# Fitting a helical minibinder to an Rrf2 family protein

The site on this Rrf2 family protein from Mesorhizobium posed a problem of shape: how to cover a largely hydrophobic surface with fairly rigid helices. Leucines, valines and F111 lay along the target's helices, a loop carrying F86, L87 and S88 offered both nonpolar side chains and backbone polar groups, and charged residues such as E101 and K122 were close at hand.

Target sequence: MKRNSRLSASLHALVHMAQVPDQPMTSEEIAGWLHTNPVVVRRMVAGLREAGILSAARGHGGGWTLARPATSISLADVATALEESFLSINTQPENPSCLVERSVNRHLDGFRLEVEQLLAAKLARVTLADIATECGEGIAAYKENRHAV

Starting binder, 68 residues: SIINEIIFEALKEILRELKRKLRIAEKLLKKLKKEGASKERIKQVKLVIKILKKRIKIIKKQMREVQQ

Folding the sequences together gives this model.
């Protein structure tokens, strides 16, 4: 599985919602974007709802829309709501009785936190609206170039 | 993706700083050995170098994984 693939797929669905805010997206449509089973989708949607990113659309048929403007939802907000980690480090010691290795592992724990905090800060400066704008511009440029021959 | 681009650039900045710190620690180790510093002080600097090298290895691995 590619690193950050679930986060990227989730953001793709959320960016779509940002581009078409008046069209609720069903849990089935979200599951299609994530390529995952319904249990995972229900948990993810619940997390996004609790974080104030998604709200239930009116009506019995349901569906989900952004709970607040796309300009107010950062990539860090989404990552937090999905409980995704940006850095994967194996913390199992090769020799658990070795005092040197235990000391090194303690310093690696602090390092992981620092890196995760730096990544979260970088992602906090990018919003769903920022990505939706870039996707719209890229699509338009692609369509123009496709017919330029 | 844009997420992967943001993460990669942040990791690249971290890697540069780690490499800078490693070169400083390696220069210090050479100086301490030349001056005949205590075994304990030399051991402490060697530990710092080991930690920095492990951090560099981790960051390089994460950078490769993000590029996929």
């Amino acid at each position: 599985m590619k690193r950050n693939s679930r986060l990227s797929a989730s953001l793709h669905a959320l960016v779509h919602m940002a581009q078409v805010p008046d069209q609720p997206m069903t849990s089935e449509e979200i599951a299609g974007w994530l390529h995952t089973n319904p249990v995972v989708v229900r948990r993810m949607v619940a997390g996004l709802r609790e974080a104030g990113i998604l709200s239930a659309a009116r009506g019995h048929g349901g569906g989900w829309t952004l709970a607040r403007p796309a300009t107010s939802i950062s990539l860090a907000d989404v990552a937090t709501a999905l409980e995704e980690s940006f850095l994967s480090i194996n913390t199992q010691p090769e020799n658990p009785s070795c005092l040197v290795e235990r000391s090194v592992n303690r310093h690696l724990d602090g390092f992981r936190l620092e890196v995760e905090q730096l990544l979260a800060a970088k992602l906090a400066r990018v919003t769903l609206a920022d990505i939706a704008t870039e996707c719209g511009e890229g699509i338009a440029a692609y369509k123009e170039n496709r017919h330029a021959v | 993706s844009i997420i992967n681009e943001i993460i990669f650039e942040a990791l690249k900045e971290i890697l540069r700083e780690l490499k800078r710190k490693l070169r400083i620690a390696e220069k210090l180790l050479k100086k301490l050995k030349k001056e005949g510093a205590s075994k304990e002080r030399i051991k402490q600097v060697k530990l710092v170098i080991k930690i920095l090298k492990k951090r560099i290895k981790i960051i390089k691995k994460q950078m490769r994984e993000v590029q996929q």

The binder met the site with two helices. Helix 1 ran from the target's I131, L7 and L11, past L119 and K122, to F111. Helix 2 lay against the target's H107, L108 and F111 and reached the loop at L87 and S88.

All structures and outcomes here came from a structure prediction model, and real binding may differ. Each design was compared with the baseline, the best design up to that point.

## 1. I7M

I7M made the binder less likely to bind, by the model. In helix 1, I7 had rested on the target's L119, whereas methionine lay against F86 in the loop, and the binder adopted a different pose. The longer, more flexible side chain may have held the original arrangement less well. The mutation was dropped.

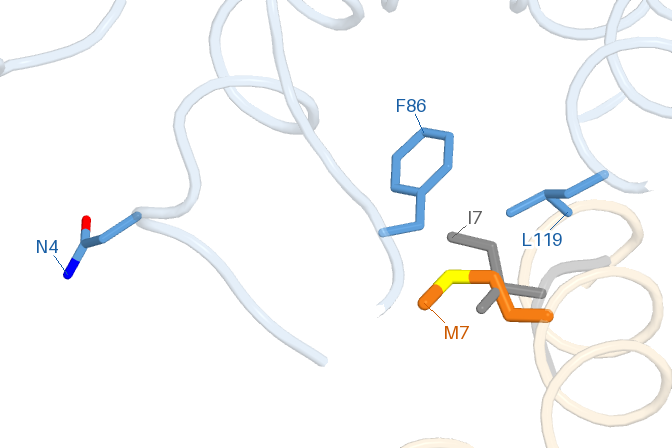
I7M beside the target's N4, F86 and L119, with the old side chain gray, the new one orange and target residues blue. The close-ups each come from a single predicted structure, whose polar contacts are dashed; the description keeps to bonds found in a majority of the models.

## 2. E65R

With E65R, the predicted chance of binding was about the same, and the baseline stood. Late in helix 2, glutamate had only grazed the target's R3, and arginine only grazed S88. Elsewhere, the binder's K54 gained a salt bridge to E101 and contact with L108, while its I14 lost L118. Position 65 was probably too peripheral for its charge to matter.

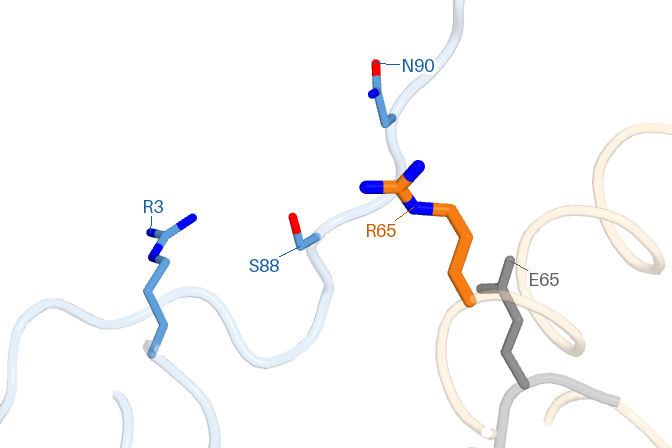
E65R with the target's R3, S88 and N90.

## 3. I2Y+A10D

The model judged I2Y+A10D far less likely to bind, and it was discarded. In helix 1, I2 had touched the target's I131 and A10 had sat against K122; the variant could not be placed reliably. Aspartate might seem a partner for that lysine, but it would also bring charge close to L119. Tyrosine's bulk could equally have been responsible.

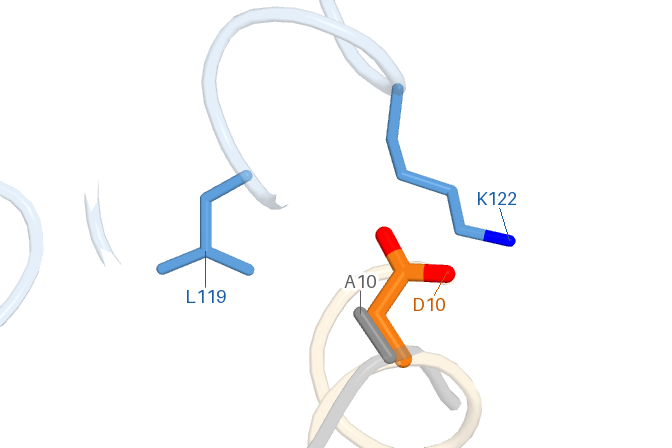
A10D near the target's L119 and K122, with the variant laid onto the earlier design's pose.

## 4. I2V

I2V left the modelled likelihood of binding essentially unchanged and was not kept. Valine preserved the contact with the target's I131, and the binder's K54 picked up L108. A smaller branched side chain apparently sufficed at this tip of helix 1.

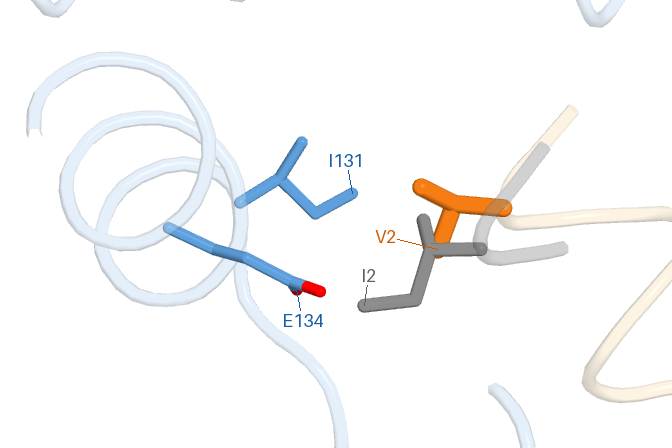
I2V beside the target's I131 and E134.

## 5. R55L

Binding became less likely in the model with R55L. R55, in helix 2, had lain against the target's F111, and with leucine the pose became uncertain. Arginine can offer an aromatic ring both a long aliphatic stem and a flat cationic head, which leucine perhaps could not replace. Arginine stayed.

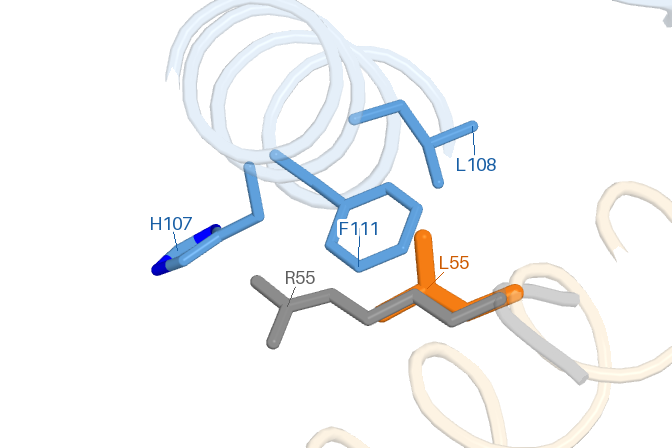
R55L with the target's H107, L108 and F111.

## 6. I6Q

The I6Q design was predicted to be less likely to bind and was set aside. Glutamine still reached the target's L123 and V126 from helix 1, but it put a polar amide against nonpolar neighbours, a plausible cost. The binder's I7 gained F86, while in helix 2 its I58 lost I89 and its Q62 lost a hydrogen bond to the S88 backbone.

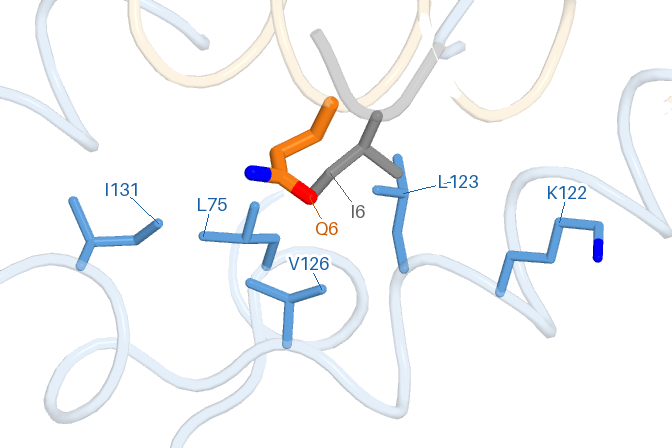
I6Q among the target's L75, K122, L123, V126 and I131.

## 7. I51T

I51T made no real difference to predicted binding, so the baseline remained. Isoleucine in helix 2 had leaned on the target's H107, while the smaller, more polar threonine made no consistent contact. That interaction seemed to contribute little.

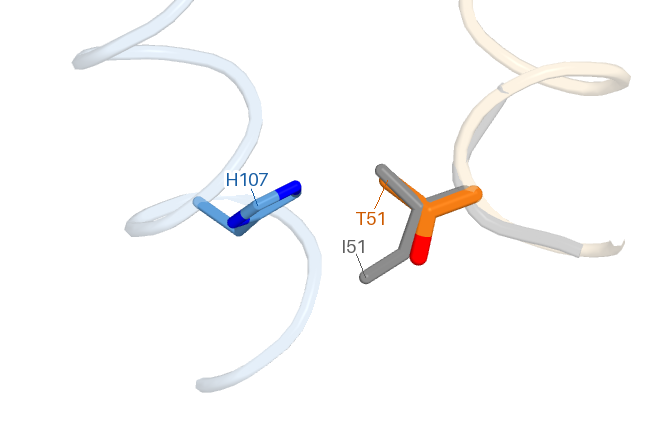
I51T near the target's H107, with the old binder laid onto the new pose.

## 8. I14H+I58G

Together, I14H+I58G left the binder far less likely to bind, by the model, and neither was retained. I14 had covered the target's V115 and L118 from helix 1, and I58 had covered I89 and L108 from helix 2. No dependable pose remained. Histidine added polarity to a greasy patch, and glycine removed a side chain and tends to destabilize helices; either could explain the loss.

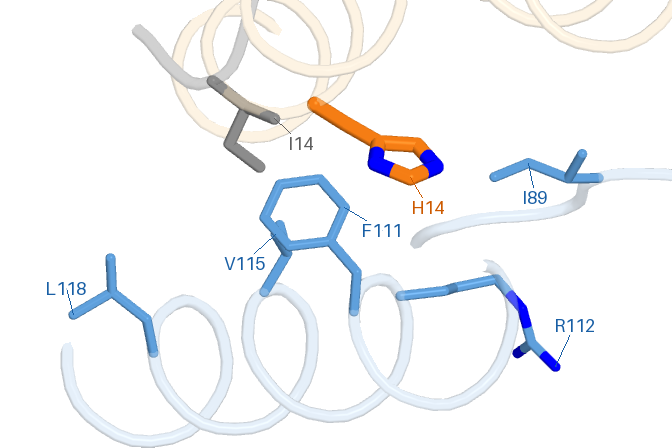
I14H with the target's I89, F111, R112, V115 and L118.

## 9. L11Y

The model rated L11Y about as likely to bind as the baseline, and it was not adopted. The binder's L11, in helix 1, had just brushed the target's V115. Tyrosine reached L87 and I89 and hydrogen-bonded to the S88 backbone, but the pose shifted. The binder's I6 and A10 took over L119 from I7, I2 took over V126 from I6, and E13 lost its salt bridge to K122. Gains and losses may have cancelled.

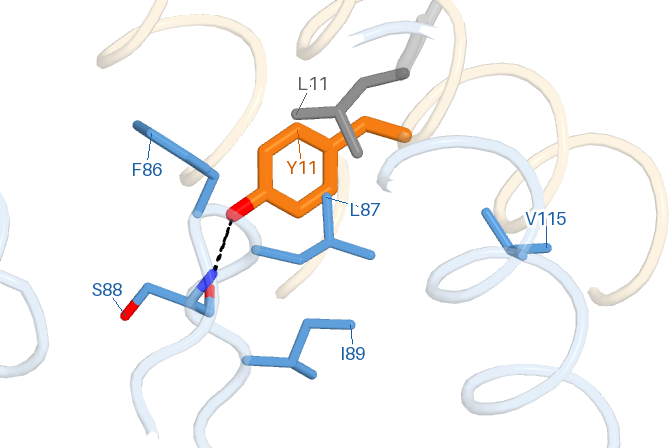
L11Y beside the target's F86, L87, S88, I89 and V115.

## 10. I7M+Q62S

I7M+Q62S came out level with the baseline in predicted binding and was not carried forward. Methionine again exchanged the target's L119 for F86. In helix 2, Q62 had touched L87 and hydrogen-bonded to the S88 backbone, whereas serine only skimmed L87. Since I7M alone had been unfavorable, serine apparently offset it, though the contacts did not show how.

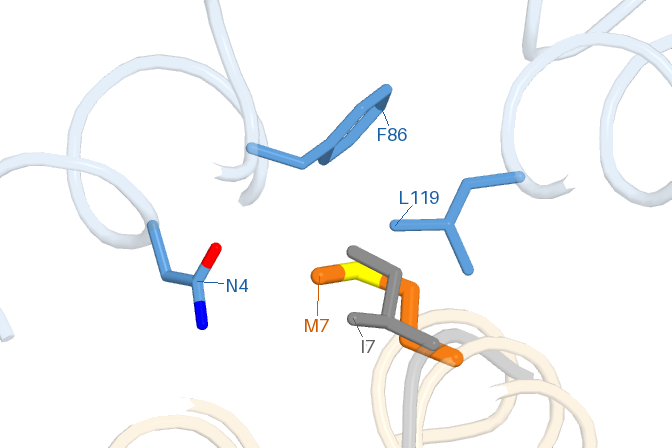
I7M in the double mutant, with the target's N4, F86 and L119.

## 11. K54S

Predicted binding hardly moved with K54S, and lysine was retained. From helix 2, lysine had made only glancing contact with the target's V104; serine was similarly marginal against V104 and L108. In this baseline, the long charged side chain appeared dispensable.

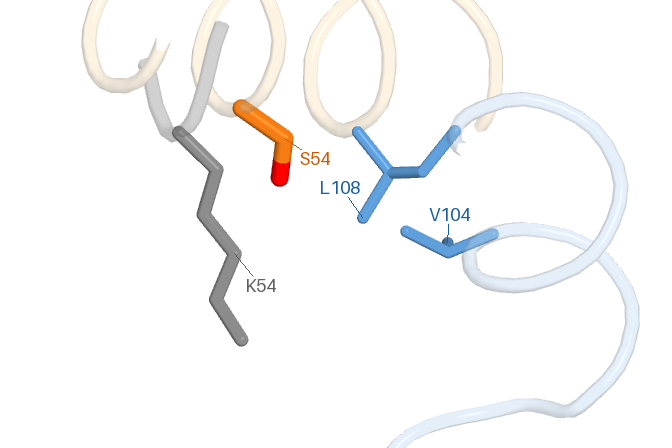
K54S near the target's V104 and L108.

## 12. I59F

I59F made binding far less likely, according to the model, and was rejected. I59 had fitted against the target's F111 and V115 from helix 2, but with phenylalanine the model found no convincing placement. Both residues are hydrophobic, so shape was the likelier problem: there may have been no room for a rigid ring.

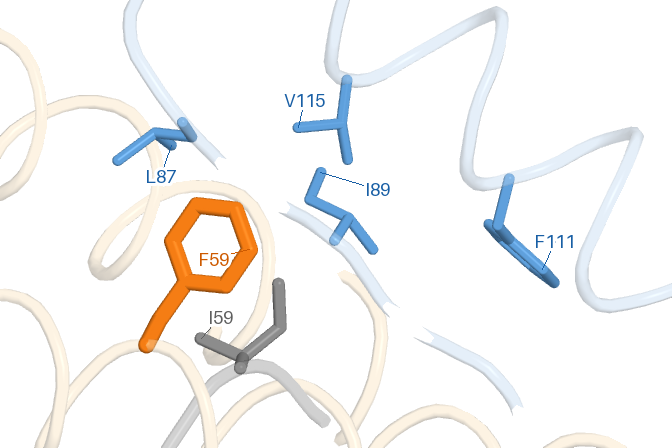
I59F among the target's L87, I89, F111 and V115.

## 13. Q62N

With Q62N, the binder was more likely to bind, by the model, and this design became the baseline. Asparagine kept glutamine's contact with the target's L87 and its hydrogen bond to the S88 backbone. At the start of helix 1, the binder's S1 gained a hydrogen bond to the target's S8, and the binder's N4 bonded to the target's N4 and R3 backbone. An amide one methylene shorter may have let the binder settle differently, although the local contacts alone did not explain the gain.

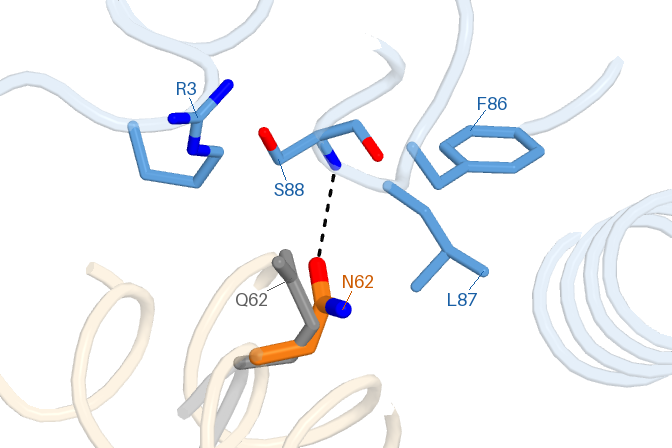
Q62N with the target's R3, F86, L87 and S88.

## 14. I3F+N62M

The combination I3F+N62M was less likely to bind in the model and was dropped. In helix 1, phenylalanine kept I3's contacts with the target's L7 and L11 and added L75, V78 and L123. Methionine touched L87 and V115 but could not make asparagine's hydrogen bond to S88. The binder's I58 gained F111 and its I59 gained V115, while its N4 lost the bond to the R3 backbone. Wider nonpolar contact was not enough; lost hydrogen bonds or crowding by the ring may have outweighed it.

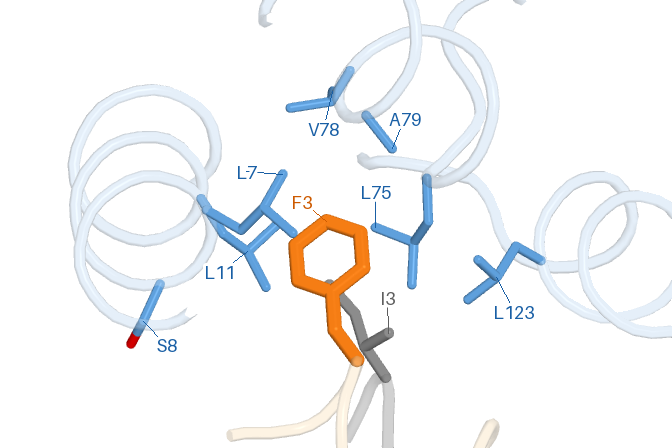
I3F among the target's L7, S8, L11, L75, V78, A79 and L123.

## 15. A10T+K61F

A10T+K61F raised the predicted likelihood of binding, and both mutations entered the baseline. Alanine had touched only the target's K122; threonine also reached L118 and L119, plausibly filling spare room beneath helix 1. In helix 2, K61 had lacked a stable partner, and phenylalanine lightly touched S88 and N90. The binder's I3 regained L75, while the recent hydrogen bonds from its S1 and N4 disappeared. Neither mutation was tried alone, so the credit could not be divided.

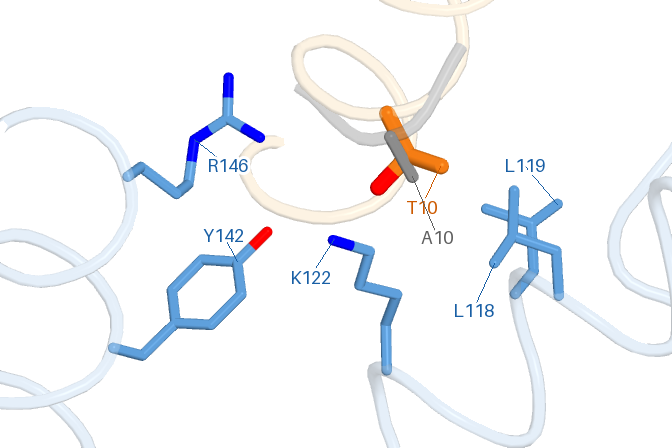
A10T with the target's L118, L119, K122, Y142 and R146.

## 16. E9D

By the model, E9D was neither more nor less likely to bind, and it was left out. Glutamate in helix 1 had made no lasting contact, whereas aspartate formed a hydrogen bond to the target's Y142 and a salt bridge to R146. Such pairs must compete with water, which may be why they brought no clear benefit.

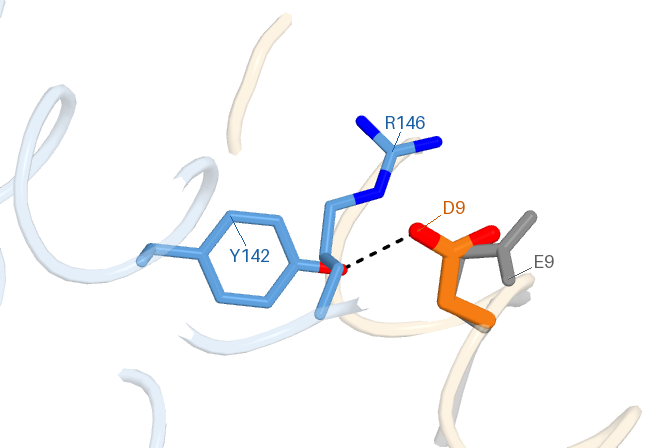
E9D beside the target's Y142 and R146.

## 17. I58F

The model found I58F more likely to bind, and it became the baseline. In the preceding baseline, I58 had touched only the target's L108. Phenylalanine spanned L87, L108, F111 and R112, bridging loop and helix and probably filling space that isoleucine had left open. The binder's L11 gained L87 and its N4 bonded again to the target's N4, while its I3 lost L75 and its K50 lost a salt bridge to E101.

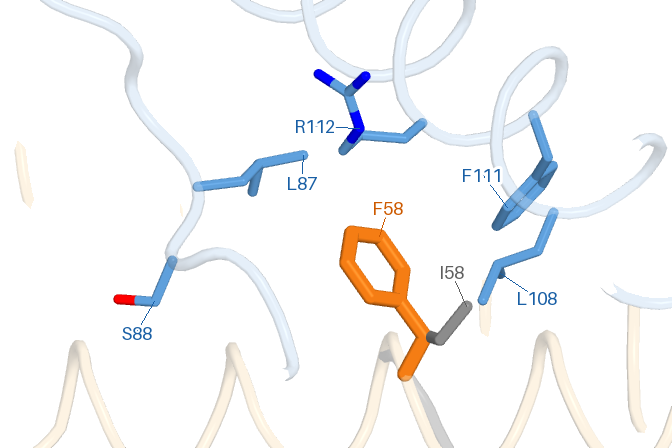
I58F among the target's L87, S88, L108, F111 and R112.

## The resulting binder

The best design overall carried A10T+I58F+K61F+Q62N. By the model, it was far more likely to bind than the starting design, and its interface was predicted with confidence.

Final sequence: SIINEIIFETLKEILRELKRKLRIAEKLLKKLKKEGASKERIKQVKLVIKILKKRIKFIKFNMREVQQ

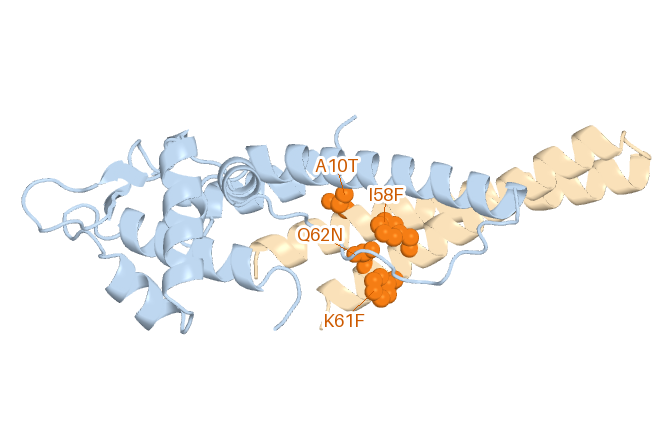
The final complex, with the target pale blue, the binder pale orange and side chains that differ from the start as orange spheres.

## What this target wants

The predictions favored a hydrophobic face sized position by position. On helix 1, the binder's I3, I6, I7, L11 and I14 covered the target from L7 and L123 across to L87 and F111, with L18 also meeting F111. Small, uncharged T10 sat against the target's L118, L119 and K122, though it was only tested alongside F61, which ended up against S88.

On helix 2, the model preferred an aromatic ring at 58, between the target's loop and L108, but isoleucine next door at 59. It favored keeping arginine at 55 against F111, and a short amide at 62 that could hydrogen-bond to the S88 backbone. The substitutions tried singly at binder positions 2, 9, 11, 51, 54 and 65 made little predicted difference, even when they added polar contacts.

The predictions argued against glutamine at 6, methionine alone at 7, leucine at 55 and especially phenylalanine at 59. Tyrosine at 2 with aspartate at 10, histidine at 14 with glycine at 58, and phenylalanine at 3 with methionine at 62 were disfavored as pairs. Extra bulk appeared to be favored only where the target left room for it.